Interviewer: The target is an ABC-type transport auxiliary lipoprotein component domain-containing protein from bacteria.

Its sequence is MKNRARFGNISWAFLLTVFFVAACSTTSPVAYYTLNTLPEMQQEIPAAVMDDTLAIGVGPVEFPKFLDRPQIVTRKSQNQIQVSEFHRWAGSFPGDFSRVLAKNISILLPTDRVAVYPWGEQFSPTYRIKLNVEQFDGRLGERVVLEVTWMVTDQEGTNKLLVRKSLIEEPVSEKNYEALVVAESNALATLSRTIVEEIRRLGK

The starting nanobody, numbered sequentially along the chain, is EVQLVESGGGLVQAGGSLRLSCVASGIDYDLPYMAWYRQPPGNERDWVATILRDKQYYADSVKGRFTVSRDNAKNTLYLQMNSLEPEDTATYYCWDNPYRIWGQGTLVTVSS

Designer: All structures and binding effects here come from computation rather than measurement.

Interviewer: The first candidate is Y29→D in the binder's CDR1, where the tyrosine rests against the target's E197 and R201. What happens?

Designer: Computed binding goes down, and no reliable pose emerges. Aspartate may lose the ring's contact while bringing a negative charge near E197. The starting design remains the baseline.

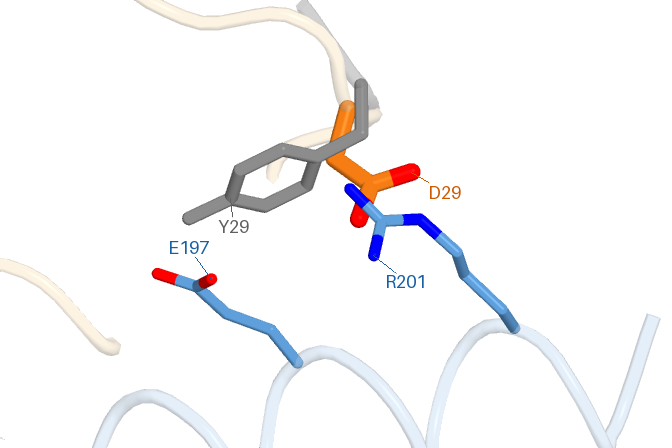
Y29→D laid onto the earlier pose near E197 and R201, with the old side chain gray, the new one orange and target residues blue. Here and below, any dashes link polar atoms that lie close in one sampled model; the text goes by what most predictions agree on, which may be fewer bonds.

Interviewer: What about P98→L in CDR3? The proline touches the target's L108.

Designer: That is a predicted gain, and it becomes the baseline. Leucine keeps L108, reaches the target's R193, V196 and E197, and hydrogen-bonds to R193 through its backbone. The longer side chain probably covers more nonpolar surface, and removing proline also frees a backbone NH.

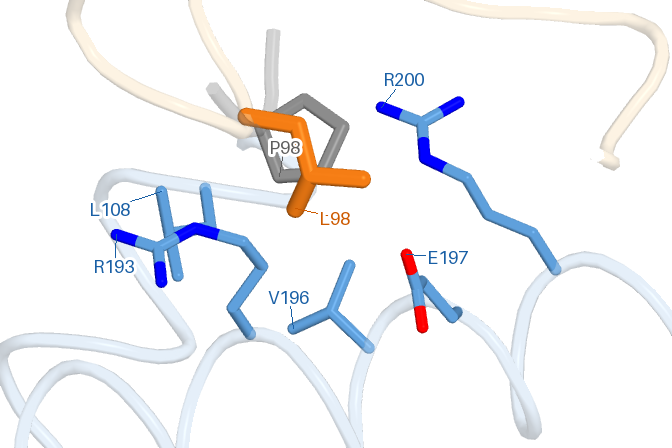
P98→L with target residues L108, R193, V196, E197 and R200.

Interviewer: Next is L52→V + Y99→R. In CDR2, L52 touches the target's P110; in CDR3, Y99 lies against its R193 and hydrogen-bonds to E197.

Designer: The modelled interaction gets weaker, so neither is kept. Valine only grazes the target's V49. Arginine forms a salt bridge with E197 but sits near the positive R193. Lost packing or charge repulsion could each be responsible.

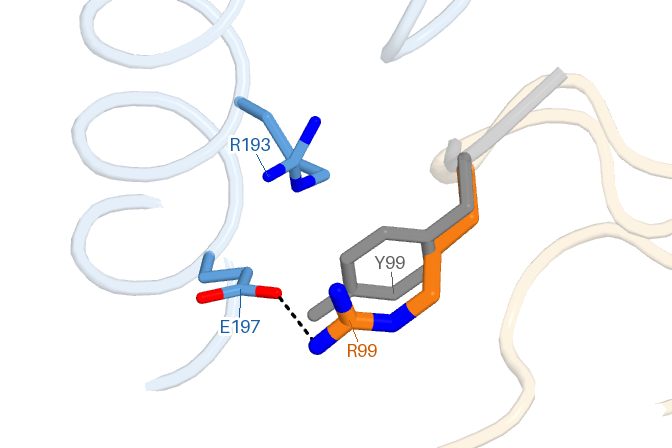
Y99→R with target residues R193 and E197.

Interviewer: And N97→F? This CDR3 asparagine hydrogen-bonds to the backbone of the target's I107.

Designer: It is inferior by the score and is set aside. The ring meets the target's I45 and P110, but the hydrogen bond goes, as do the binder's L52 contact with P110 and its R53 salt bridge to D51. The new packing apparently fails to repay those losses here.

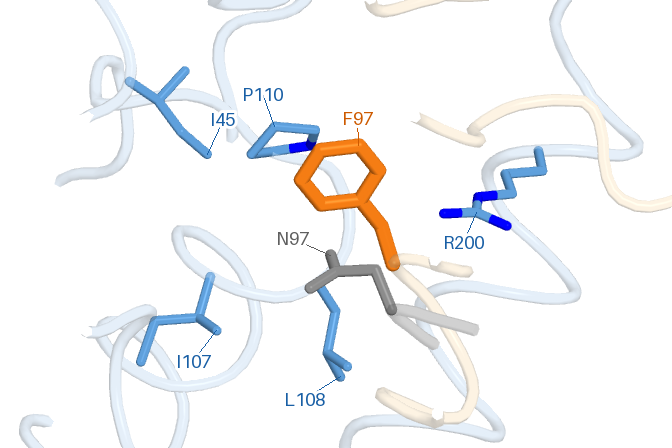
N97→F with target residues I45, I107, L108, P110 and R200.

Interviewer: How does L98→Q + R100→Y fare? L98 touches the target's L108, R193, V196 and E197. R100, also in CDR3, touches L108 and hydrogen-bonds to the P39 backbone.

Designer: Computed binding falls sharply, with no dependable pose, and the baseline stays. Glutamine may be too polar for leucine's place, or tyrosine too bulky for arginine's; this pair cannot tell us which.

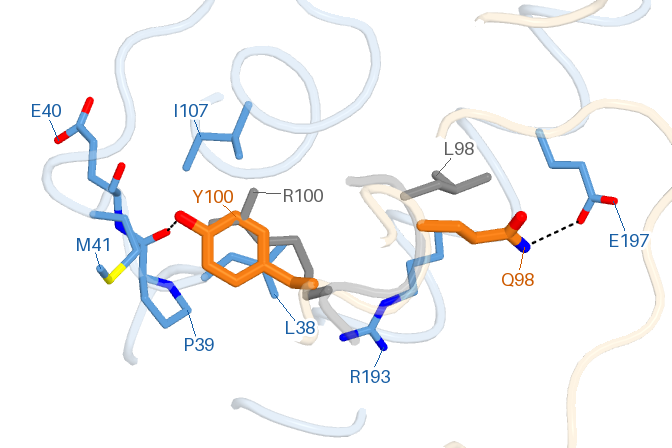
L98→Q + R100→Y with target residues L38, P39, E40, M41, I107, R193 and E197.

Interviewer: Then comes Y33→H + R100→F. Y33 in CDR1 touches the target's V49 and P110, and R100 has its P39 and L108 contacts.

Designer: A large predicted loss, so both are dropped. The binder cannot be placed with confidence. A ring at 100 is common to this candidate and the previous one, which makes it a suspect, though histidine could also matter.

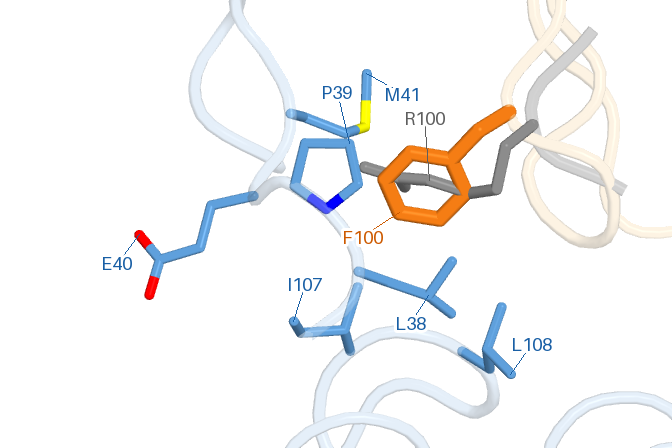
R100→F with target residues L38, P39, E40, M41, I107 and L108.

Interviewer: What does R100→L do alone, in place of the arginine bonded to the target's P39 and touching L108?

Designer: The modelled interaction gets much stronger, giving a new baseline. Leucine nestles among the target's L38, P39, I107 and L108. These are all nonpolar, so a branched hydrocarbon probably suits them better than a charged side chain, even without the hydrogen bond. The binder's L31 and Y33 also gain contacts with R201 and R200, respectively, while its D30 loses a salt bridge to K204.

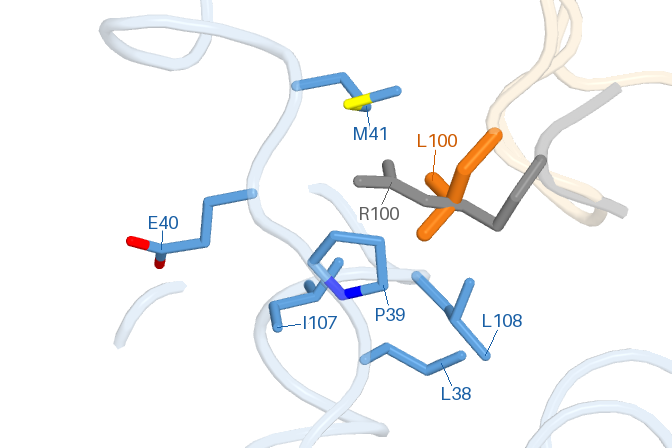
R100→L with target residues L38, P39, E40, M41, I107 and L108.

Interviewer: Now L100→F, replacing the leucine that sits among the target's L38, P39, I107 and L108.

Designer: Computed binding drops steeply and no trustworthy pose is found, so leucine stays. This isolates the ring at 100. Being hydrophobic is apparently not enough: the site seems unable to accommodate a broad, rigid side chain.

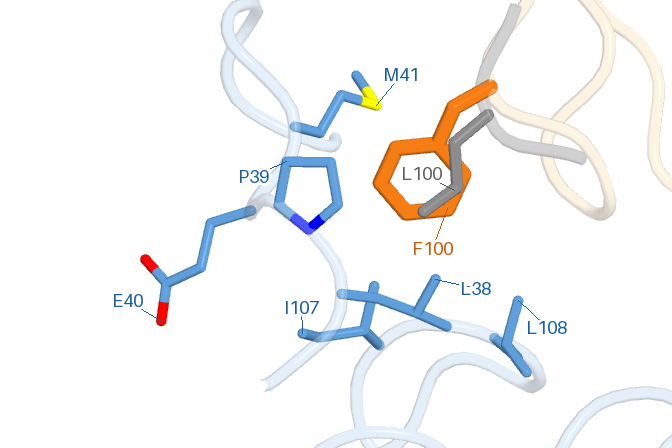
L100→F with target residues L38, P39, E40, M41, I107 and L108.

Interviewer: Consider Y29→Q + N97→F. Y29 now just brushes the target's E197, and N97 hydrogen-bonds to the backbone of I107 and L108.

Designer: The pair is far inferior by the score and is discarded. Glutamine hydrogen-bonds to E197, and phenylalanine meets the target's I45 and P110. However, the binder's D30 and L31 both lose R201, and its Y33 loses V49. That loosening of CDR1 may explain the result, but neither replacement can be singled out.

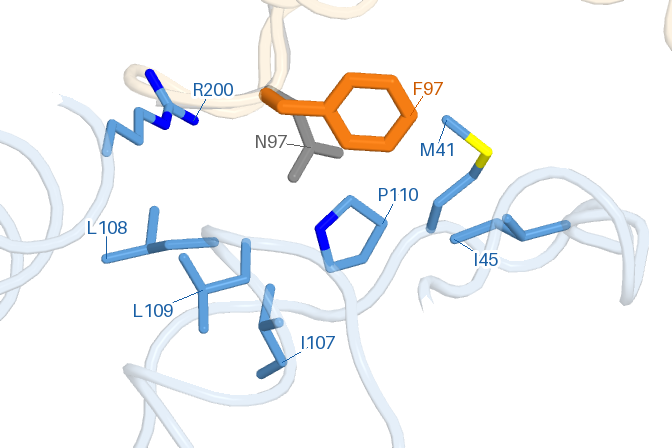
N97→F with target residues M41, I45, I107, L108, L109, P110 and R200.

Interviewer: What about Y29→F + D30→E, both in CDR1? Y29 grazes the target's E197, while D30 forms a salt bridge with its R201.

Designer: The modelled interaction gets much weaker, leaving the baseline as it is. Phenylalanine lies against E197, but glutamate makes only slight contact there, and the salt bridge is gone. Both replacements look conservative, yet keeping a charge need not keep its pairing; the extra length may misplace it.

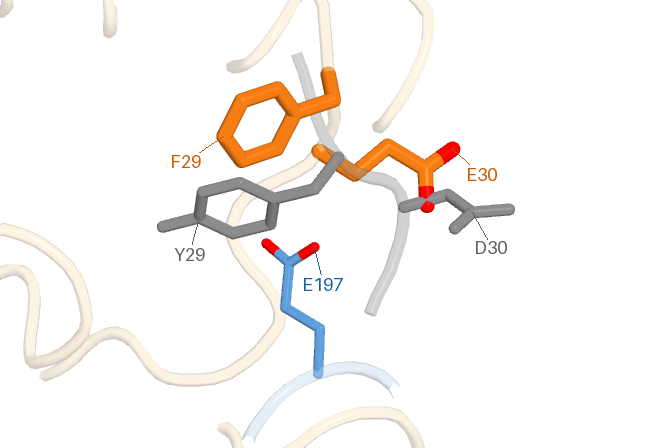
Y29→F + D30→E near target residue E197, with the old binder laid onto the new pose.

Interviewer: Next, N97→D + Y99→R. N97 bonds to the target's backbone at I107 and L108, and Y99 rests against its R193.

Designer: Here the predicted loss is large, the pose is uncertain, and neither carries forward. Aspartate cannot donate hydrogen bonds to backbone carbonyls as asparagine can, and arginine may be repelled by R193. Both explanations are inferences.

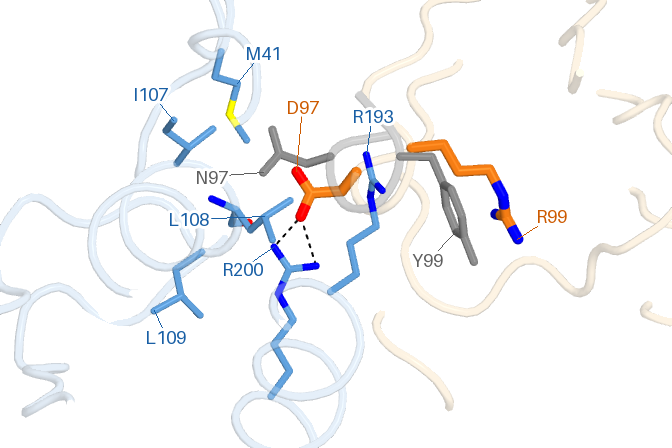
N97→D + Y99→R with target residues M41, I107, L108, L109, R193 and R200.

Interviewer: And D30→F + L100→F? D30 pairs with the target's R201, and L100 touches L38, P39, I107 and L108.

Designer: Computed binding goes far down, without a credible pose, so the baseline holds. L100→F already causes a large predicted loss alone, so we learn little about position 30, although phenylalanine cannot form its salt bridge.

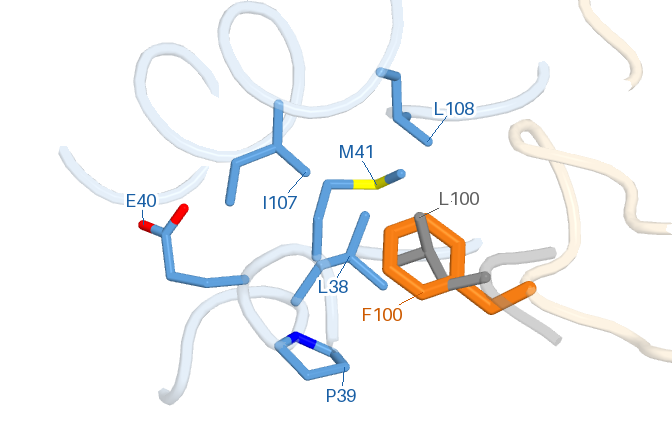
L100→F with target residues L38, P39, E40, M41, I107 and L108.

Interviewer: What happens with T50→F + N97→F? T50 in CDR2 touches the target's V49, and N97 has its hydrogen bonds to the I107 and L108 backbone.

Designer: This candidate is superior by the score and becomes the baseline. F50 covers the target's I45, P46 and V49, while F97 meets I45 and P110. The binder's framework residues Y37 and R45 gain contacts with E44 and Q43, respectively, and its R53 bonds to the R200 backbone.

Interviewer: Which replacement deserves the credit?

Designer: We cannot say. N97→F alone is a predicted loss on an earlier baseline, and T50→F never appears alone. The rings may cooperate, enclosing the target's I45 in one nonpolar patch.

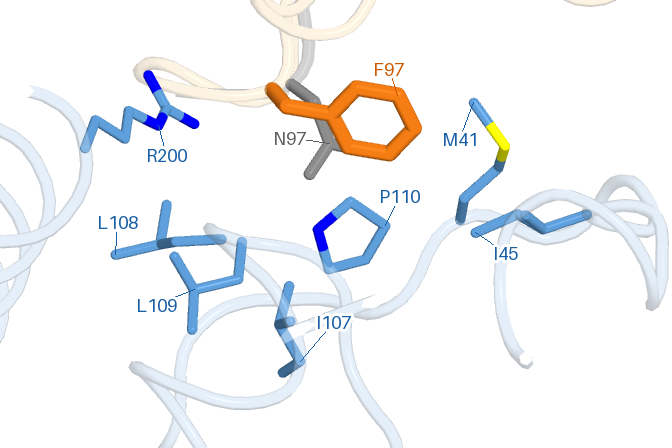
N97→F with target residues M41, I45, I107, L108, L109, P110 and R200.

Interviewer: Now F50→I + Y57→D, both in CDR2. F50 covers the target's I45, P46 and V49; Y57 touches A48 and V49 and hydrogen-bonds to D52.

Designer: The modelled interaction weakens greatly, and both aromatics stay. Isoleucine misses I45, aspartate keeps only A48, and the binder's K55 loses its salt bridge to the target's D52. Smaller side chains probably cover too little, and the new negative charge may be unwelcome near D52.

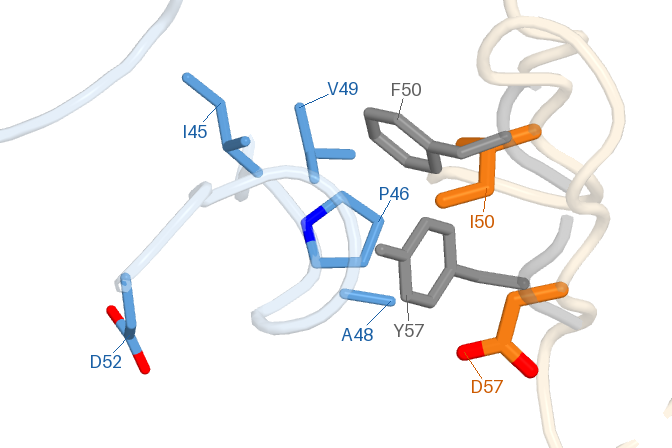
F50→I + Y57→D with target residues I45, P46, A48, V49 and D52.

Interviewer: How about F97→L, where the ring touches the target's I45 and P110?

Designer: Computed binding goes down, so phenylalanine is retained. Leucine keeps P110 and makes a backbone hydrogen bond to the target's R200, but loses I45. The binder's K55 and Y57 also lose their bonds to D52. In this setting, the ring's greater reach seems useful.

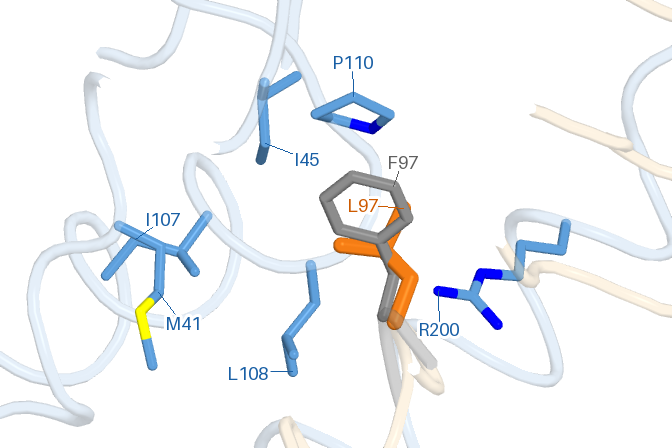
F97→L with target residues M41, I45, I107, L108, P110 and R200.

Interviewer: And Y33→W? That tyrosine now lies against the target's R200.

Designer: It gives a predicted loss and is not adopted. Tryptophan keeps R200, touches the target's L109 and bonds to its backbone. But the binder's L31 loses R200, and its K55 and Y57 lose their bonds to D52. The larger ring may shift the binder enough to cost more than it adds.

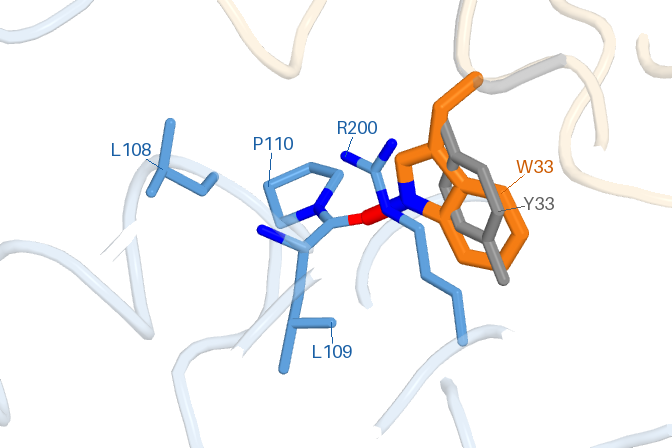
Y33→W with target residues L108, L109, P110 and R200.

Interviewer: What about F50→H, replacing the ring over the target's I45, P46 and V49?

Designer: By the score it is far inferior, and F50 stays. Histidine touches the target's A48 and V49 and bonds to the A48 backbone, but leaves I45 and P46. The binder's Y37 also loses Q43 and E44. A smaller, polar ring seems a poor match for this hydrophobic stretch.

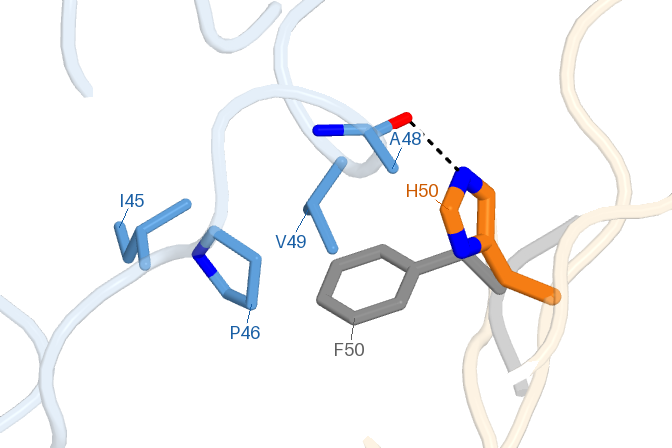
F50→H with target residues I45, P46, A48 and V49.

Interviewer: Which design is best overall?

Designer: The one carrying T50→F + N97→F + P98→L + R100→L. Its computed binding is far above the starting design's, and its interface is predicted with confidence.

Its sequence is EVQLVESGGGLVQAGGSLRLSCVASGIDYDLPYMAWYRQPPGNERDWVAFILRDKQYYADSVKGRFTVSRDNAKNTLYLQMNSLEPEDTATYYCWDFLYLIWGQGTLVTVSS

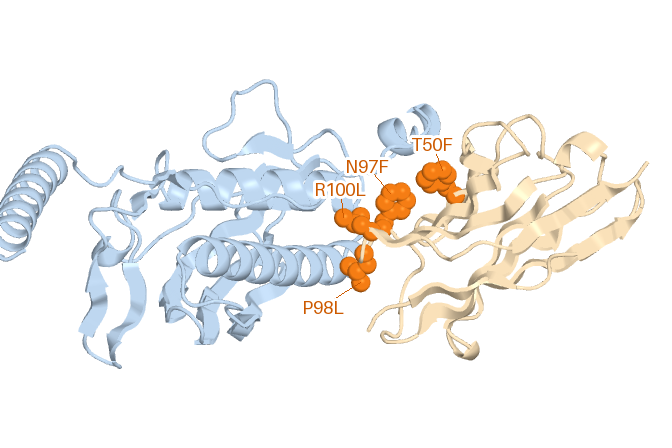
The final complex, with the target pale blue, the binder pale orange and side chains that differ from the start as orange spheres.

Interviewer: So what does this target want from a binder?

Designer: The predictions favor nonpolar side chains of the right shape. Binder position 100 does best with leucine, against the target's L38, P39, I107 and L108. Leucine also suits 98, beside the helix bearing R193 and E197. Phenylalanines at 50 and 97 are favored together, sharing the target's I45 and extending to P46, V49 and P110.

Around that core, the modelled interface uses the binder's D30 to pair with R201, Y33 against R200, Y99 against R193, and K55 and Y57 to bond with the target's D52. Framework residues Y37, R45, W47 and W102 line the target's loop from M41 to P46.

The predictions discourage rings at 100, histidine at 50, leucine in place of F97, tryptophan at 33 and aspartate at 29. Arginine at 99 and aspartate at 57 look unfavorable too, though each appears only alongside another replacement.